# Mutating a minibinder against an Aha1-like domain

The target is an Activator of Hsp90 ATPase homologue 1/2-like C-terminal domain-containing protein from Micrococcales: MTDLGYDIERTFDAPRDLVWKMWTDPQHFSYWWGGTAVDVPLESITFDVRPGGVWNAQMVGEGWSINWVGEFWEVDEPEKLVIAFTDDASNPARDTFTVVLTEHGDGTHMLLQQRGGNLTAEQYEQAREGTASFMDAMAERLAEVQTS

Our starting binder has 74 residues: EVLSLEEILKRIGESFEEEVRRAIEELLETGEPVILRVSPSVRVVITFDEDDYIVFFIFFGGSYRIFVLSEKRR

A model of the two together, with the target as the first chain:
Amino acid sequence: MTDLGYDIERTFDAPRDLVWKMWTDPQHFSYWWGGTAVDVPLESITFDVRPGGVWNAQMVGEGWSINWVGEFWEVDEPEKLVIAFTDDASNPARDTFTVVLTEHGDGTHMLLQQRGGNLTAEQYEQAREGTASFMDAMAERLAEVQTS
Amino acid sequence: EVLSLEEILKRIGESFEEEVRRAIEELLETGEPVILRVSPSVRVVITFDEDDYIVFFIFFGGSYRIFVLSEKRR
């Protein structure tokens, strides 16, 4: 039995501590989150990476922005991260990202789960497809960092 | 991806058709992006691309999909 949400599993050719930084270091996070069509300005990101610490970022296009605000709920570096977030702080409902990283040979297996939002099953499938496309940018960033 | 309005509405929610049509009219009249809040967790940004086609960014809890509205231009 699962709550409404989605899972993404992906193996990256990178050590676990570097994949952890893709989620926790603003310079890396701003590269991949938002994919290619939306900017996530580095200056918009505030990560206080500890339980209860602030998690904020913006997605920005020409003439519009979406402000994502939240907090870290769990930080077990480099194994597990739970982030709760919303774009409407007046609403108590939160989506959560749960990220679990496991060593896989010289690389890393990532399980990403999103739960808790007010989306339909079909809308969560749309969310999964969007987030999966961001993961290609994460893989690109991981490769760049390791070869530069 | 290019979709008809009917196909886009299936992703947003067909009950929001009037709101979406009004937002398209507002975009055409002002030239400025329109943001719709269609549910607590879904936002829709309606704007023009570089070629003046109408584009929908549909945000689903932290990620988005992009659809170009077929045969609708400034």

Let's look at the site. The target offers a hydrophobic patch around V38, M59, W64 and I66, an acidic loop carrying D87 and D88, and a helix running through Q123 to F134. The binder meets these mainly with its strands and loops. Every structure here, and every gain, loss or tie, is a computational estimate rather than a measurement. Each round starts from the best design so far, the working design.

## V42->I/R43->N/F67->Y

By the model's reckoning, this variant binds about as well as the starting design, which we keep. Binder N43 trades arginine's salt bridge to target D87 for a hydrogen bond, while binder R37 picks up that bridge, perhaps compensating. The new I42 rests against target L119, and Y67 hydrogen-bonds to target Q126.

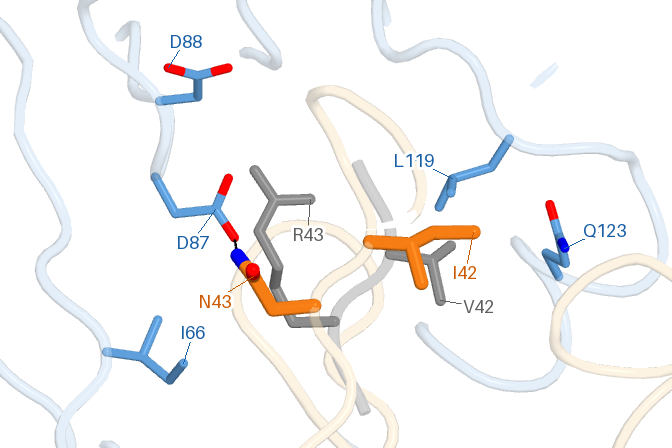
R43->N and V42->I near target I66, D87 and L119, with old side chains gray, new ones orange and target residues blue. Dashes in these pictures mark polar contacts in a single prediction; the text follows the consensus of the predictions, so the two can differ.

## R43->Q/F57->G

From what the model says, this pair likely diminishes binding. Binder Q43 behaves much as asparagine did, but G57 has no side chain to cover target V38 and W64. Binder S41 also lets go of target N118 and L119. The mutations arrive together, so we can't divide the blame.

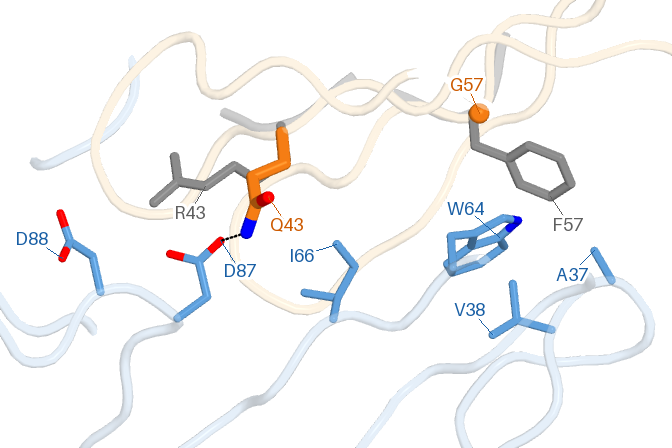
R43->Q and F57->G beside target V38, W64, I66 and D87.

## F59->L/G62->S

For this variant, the predicted strength of binding shrinks. Binder F59 lies across target M59, W64 and I66; the smaller leucine keeps I66 and finds W68, but leaves the others. In the binder's turn, S62 hydrogen-bonds to target Y6 and Q114, while G61 loses its backbone bond to Q114. The new contacts apparently don't cover the losses.

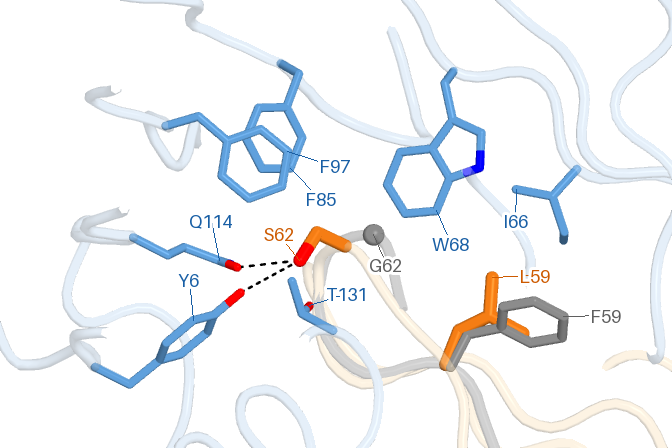
F59->L and G62->S among target Y6, I66, W68 and Q114.

## P40->S/V45->L/R65->I

For this binder, these mutations are predicted to hinder binding. Binder R65 hydrogen-bonds to target Q126 and pairs its charge with E129, whereas isoleucine can only lean on Q126. That is a plausible cost, since S40 stays peripheral and L45 touches target W64 as valine did.

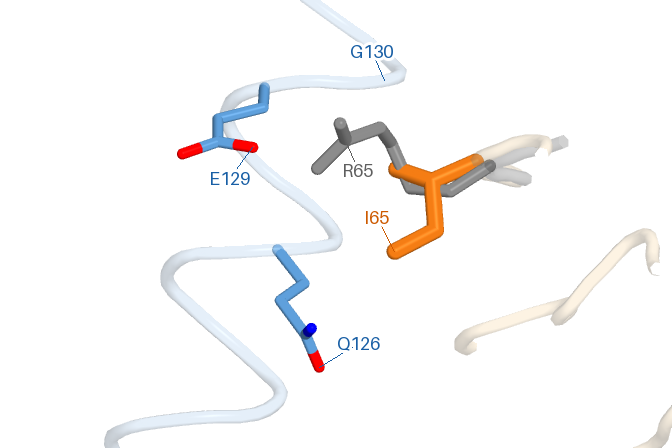
R65->I facing target Q126 and E129.

## R11->E/F59->R

By the model's reckoning, this variant is a far weaker binder than the working design. It can't be placed reliably, so we have no new contacts to read. Binder R11, in the first helix, only grazes the target; the likelier trouble is a charge at binder position 59, facing the hydrophobic patch.

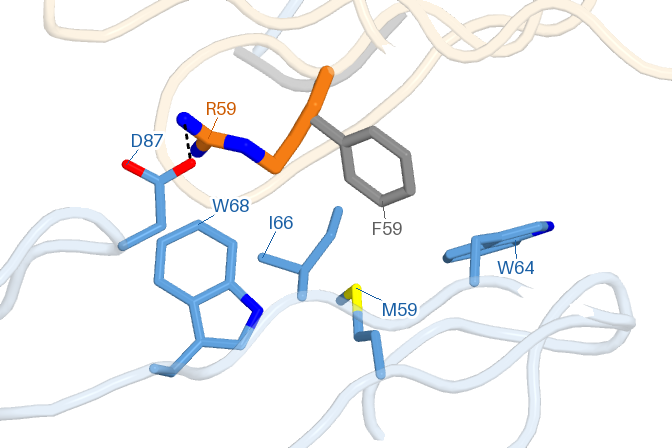
F59->R with target M59, W64 and I66.

## I35->V/P40->V/S41->G

From what the model says, this trio likely enhances binding, and it becomes the working design. In the binder's loop, V40 settles against target N91. G41 gives up serine's contacts with target N118 and L119 for a backbone hydrogen bond to D87, and binder R43 gains a bond to D87's backbone. On the preceding strand, V35 only brushes target W64. Perhaps a more flexible loop fits better, though no mutation is isolated.

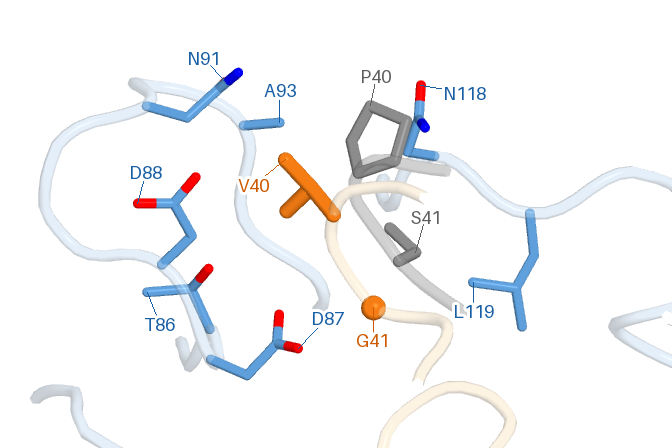
P40->V and S41->G near target D87, N91 and N118.

## V40->P/G41->S/Y64->P

Here the computed strength of binding falls. The loop reverts and loses its new bonds to target D87. On the binder's last strand, P64 keeps some hydrophobic contact but lacks tyrosine's hydroxyl, and the hydrogen bonds to the backbone of target G34 and A37 disappear. Either change could be responsible.

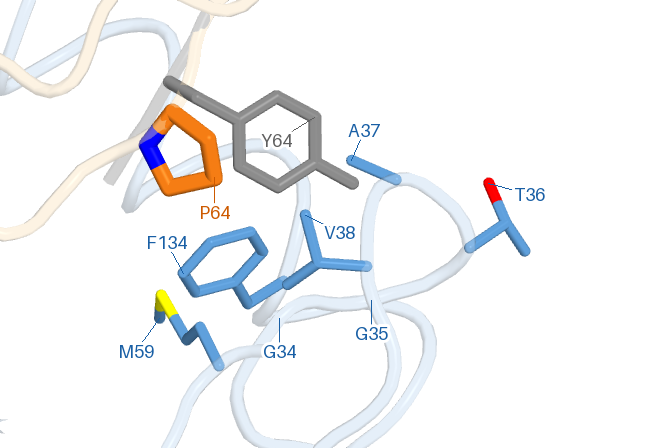
Y64->P beside target G34, A37, V38 and F134.

## G41->W/V42->E/F57->L

These mutations are expected to hinder binding severely. Binder W41 touches a broad surface, including target F85, D95 and L119, but loses the backbone bond to D87. E42 swaps packing against target L119 for a hydrogen bond to Q123, and L57 shifts from target V38 to W64. Binder S63 also slips off target F134, suggesting that the added bulk unsettles the fit.

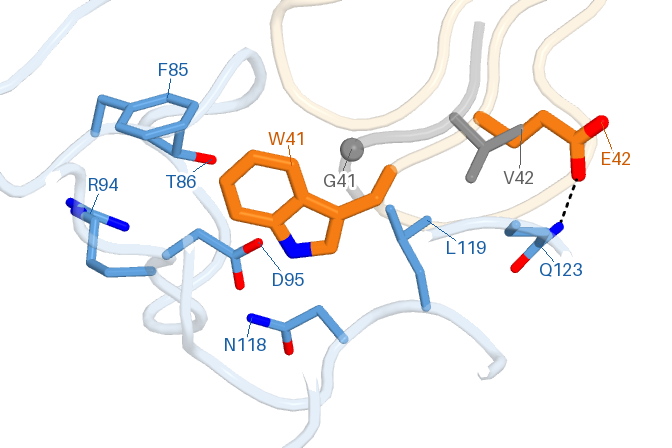
G41->W and V42->E among target F85, D95, L119 and Q123.

## S39->N/Y64->H/F67->A

The model reckons this variant a weaker binder than the working design. Binder N39 gains a hydrogen bond to target N118, and A67 removes only a marginal contact. H64 is still aromatic, but seems too short to bond to the backbone of target G34 and A37. Its neighbor S63 loses packing along the target helix too.

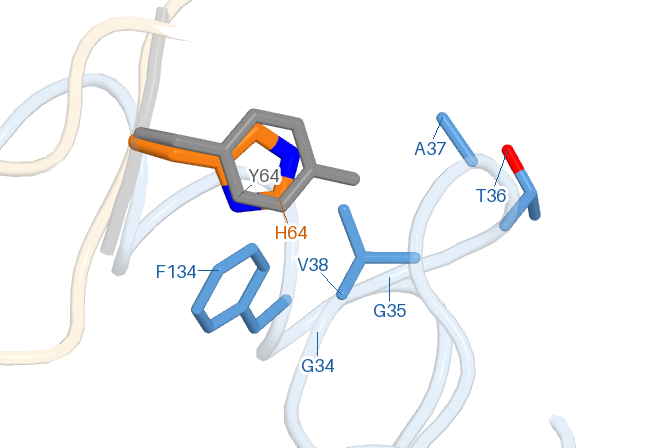
Y64->H near target G34, A37 and F134.

## P33->S/F67->V

From what the model says, this pair likely has little effect on binding, so the working design stands. Binder S33 exchanges proline's contact with target G63 and W64 for a hydrogen bond to the backbone of E62. V67 makes no lasting contact. Both positions look like forgiving edges.

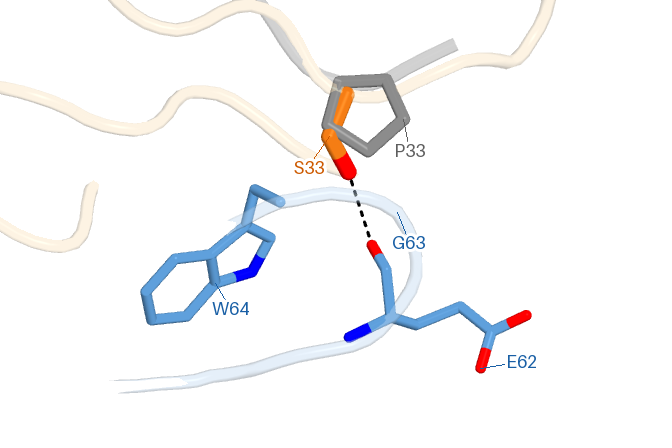
P33->S beside target E62, G63 and W64.

## G61->I/Y64->N/R65->G

For this variant, the modelled strength of binding shrinks sharply. Binder I61 keeps its backbone bond to target Q114 and adds contacts with W68, F85, D95 and L119. But of tyrosine's partners N64 retains only target F134, and G65 abandons target Q126 and E129. Stripping adjacent strand residues probably outweighs the new packing.

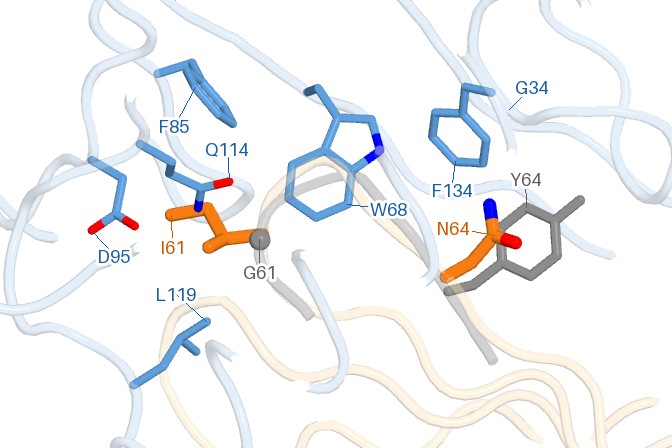
G61->I and Y64->N among target G34, W68, F85 and F134.

## S39->K/V40->I

For this binder, the pair is predicted to be binding-neutral, and we don't carry it forward. Binder K39 hydrogen-bonds to target N118 and Q123, while I40 reaches target D88 and N118 as well as N91. The contacts don't explain the tie: a richer interface earns no clear gain.

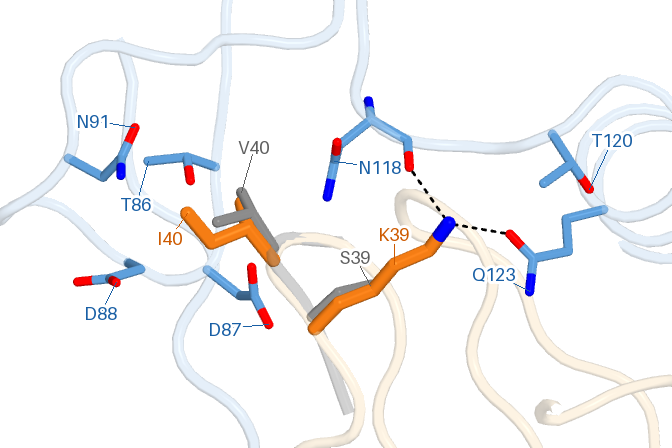
S39->K and V40->I near target D88, N91, N118 and Q123.

## V40->R/S63->N/R65->T

By the model's reckoning, this variant binds much more weakly than the working design. Binder R40 gains a salt bridge to target D95, but T65 loses the one to E129. Binder S63 nestles against target G130, T131 and F134; the larger asparagine leaves G130 and F134 and reaches toward Y6 and Q114. That spot may suit only a small side chain.

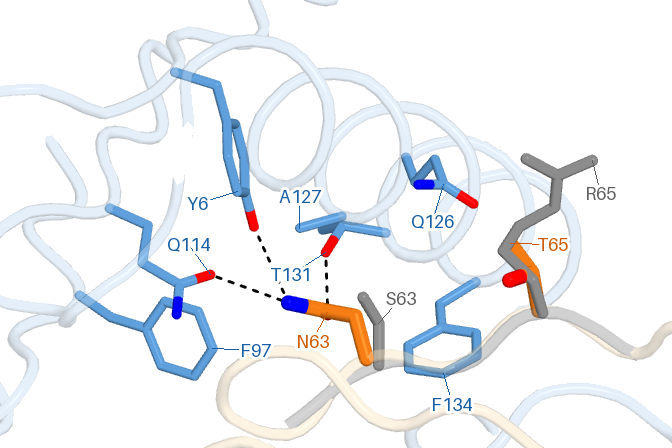
S63->N and R65->T with target Y6, Q114, E129's neighbor Q126, and T131.

## V42->I/F57->Q

The model says this pair likely enhances binding, and it becomes the working design. Binder I42 now lies against target Q123 instead of L119. Q57 hardly touches the hydrophobic patch, but binder F59 takes over target V38 and binder V35 meets target W64. Binder S63 adds a bond to the backbone of target T131. We saw V42->I earlier in a tie, with different partners, so neither mutation gets sole credit.

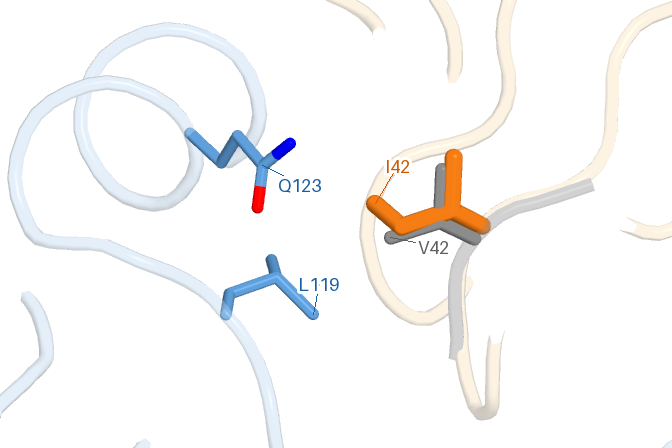
V42->I beside target L119 and Q123.

## E25->D/G61->A

The predicted strength of binding persists, and the working design is unchanged. Binder position 25 sits in a helix away from the target. A61 preserves the backbone bond to target Q114 and touches L119, so the turn apparently has room for a methyl group.

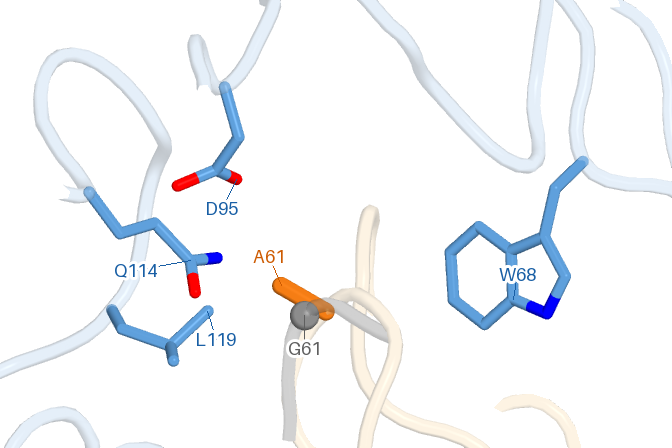
G61->A near target Q114 and L119.

## F16->A/L28->Q/Q57->Y

These mutations are computed to be binding-neutral, so we leave them behind. Binder positions 16 and 28 make no steady contact before or after. Y57 covers target V38 and W64, while binder F59 and V35 give up those same contacts. The residues seem to take turns covering one patch.

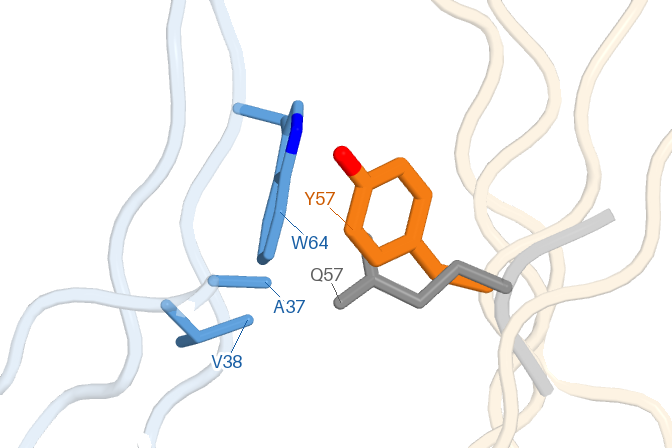
Q57->Y against target A37, V38 and W64.

## F60->N/R65->Y

By the model's reckoning, this is a far weaker binder than the working design. Binder F60 lies along target Q123, Q126 and A127; asparagine hydrogen-bonds to Q123's backbone but leaves Q126 and offers less nonpolar surface. Binder Y65 still bonds to target Q126, yet has no charge for E129. Both changes plausibly loosen the hold on the helix.

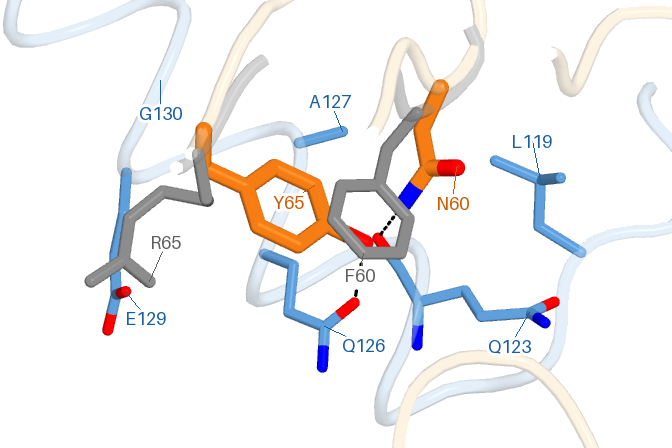
F60->N and R65->Y along target Q123, Q126, A127 and E129.

## R37->A/F59->L/S63->N

From what the model says, this trio likely diminishes binding greatly, and no dependable complex emerges. Alanine can't form binder R37's salt bridge to target D88, and the other two mutations have each appeared in weaker variants. Without a pose, we can't say which matters most.

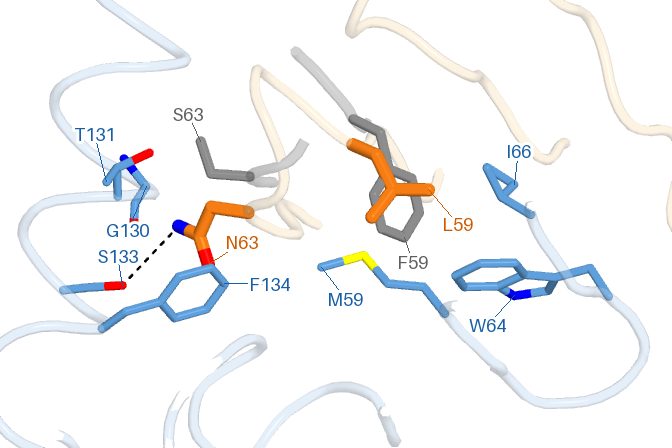
F59->L and S63->N with target M59, W64, T131 and F134.

## The resulting design

The best design overall carries I35->V/P40->V/S41->G and V42->I/F57->Q. It is predicted to bind better than the start, with a confidently modelled interface: EVLSLEEILKRIGESFEEEVRRAIEELLETGEPVVLRVSVGIRVVITFDEDDYIVFQIFFGGSYRIFVLSEKRR

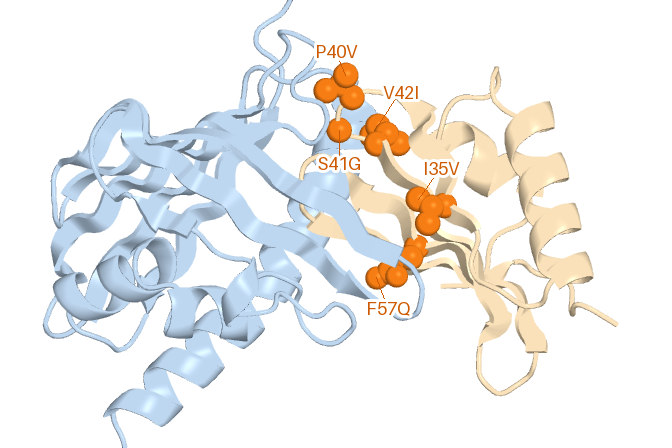
The final complex, with the target pale blue, the binder pale orange and the side chains changed from the start as orange spheres.

## What this target wants

The predictions favor keeping the binder's last two strands and their turn largely intact. That means F59 on the target's hydrophobic patch, F60 along its helix, a small hydroxyl-bearing S63 against target T131, Y64 reaching the backbone of target G34 and A37, and a positive R65 opposite target E129. Every variant altering one of these is predicted to be weaker, though always alongside other mutations.

At the target's acidic loop, the predictions favor valine or isoleucine at binder position 40 and glycine at 41, with R37 and R43 supplying complementary charge, although asparagine at 43 can be tolerated. Binder positions 33, 39, 57 and 67 look more permissive, and 61 accepts alanine.

They argue against a charge at binder position 59, bulk at 41 or 63, and giving up the contacts of 64 and 65 for new ones elsewhere.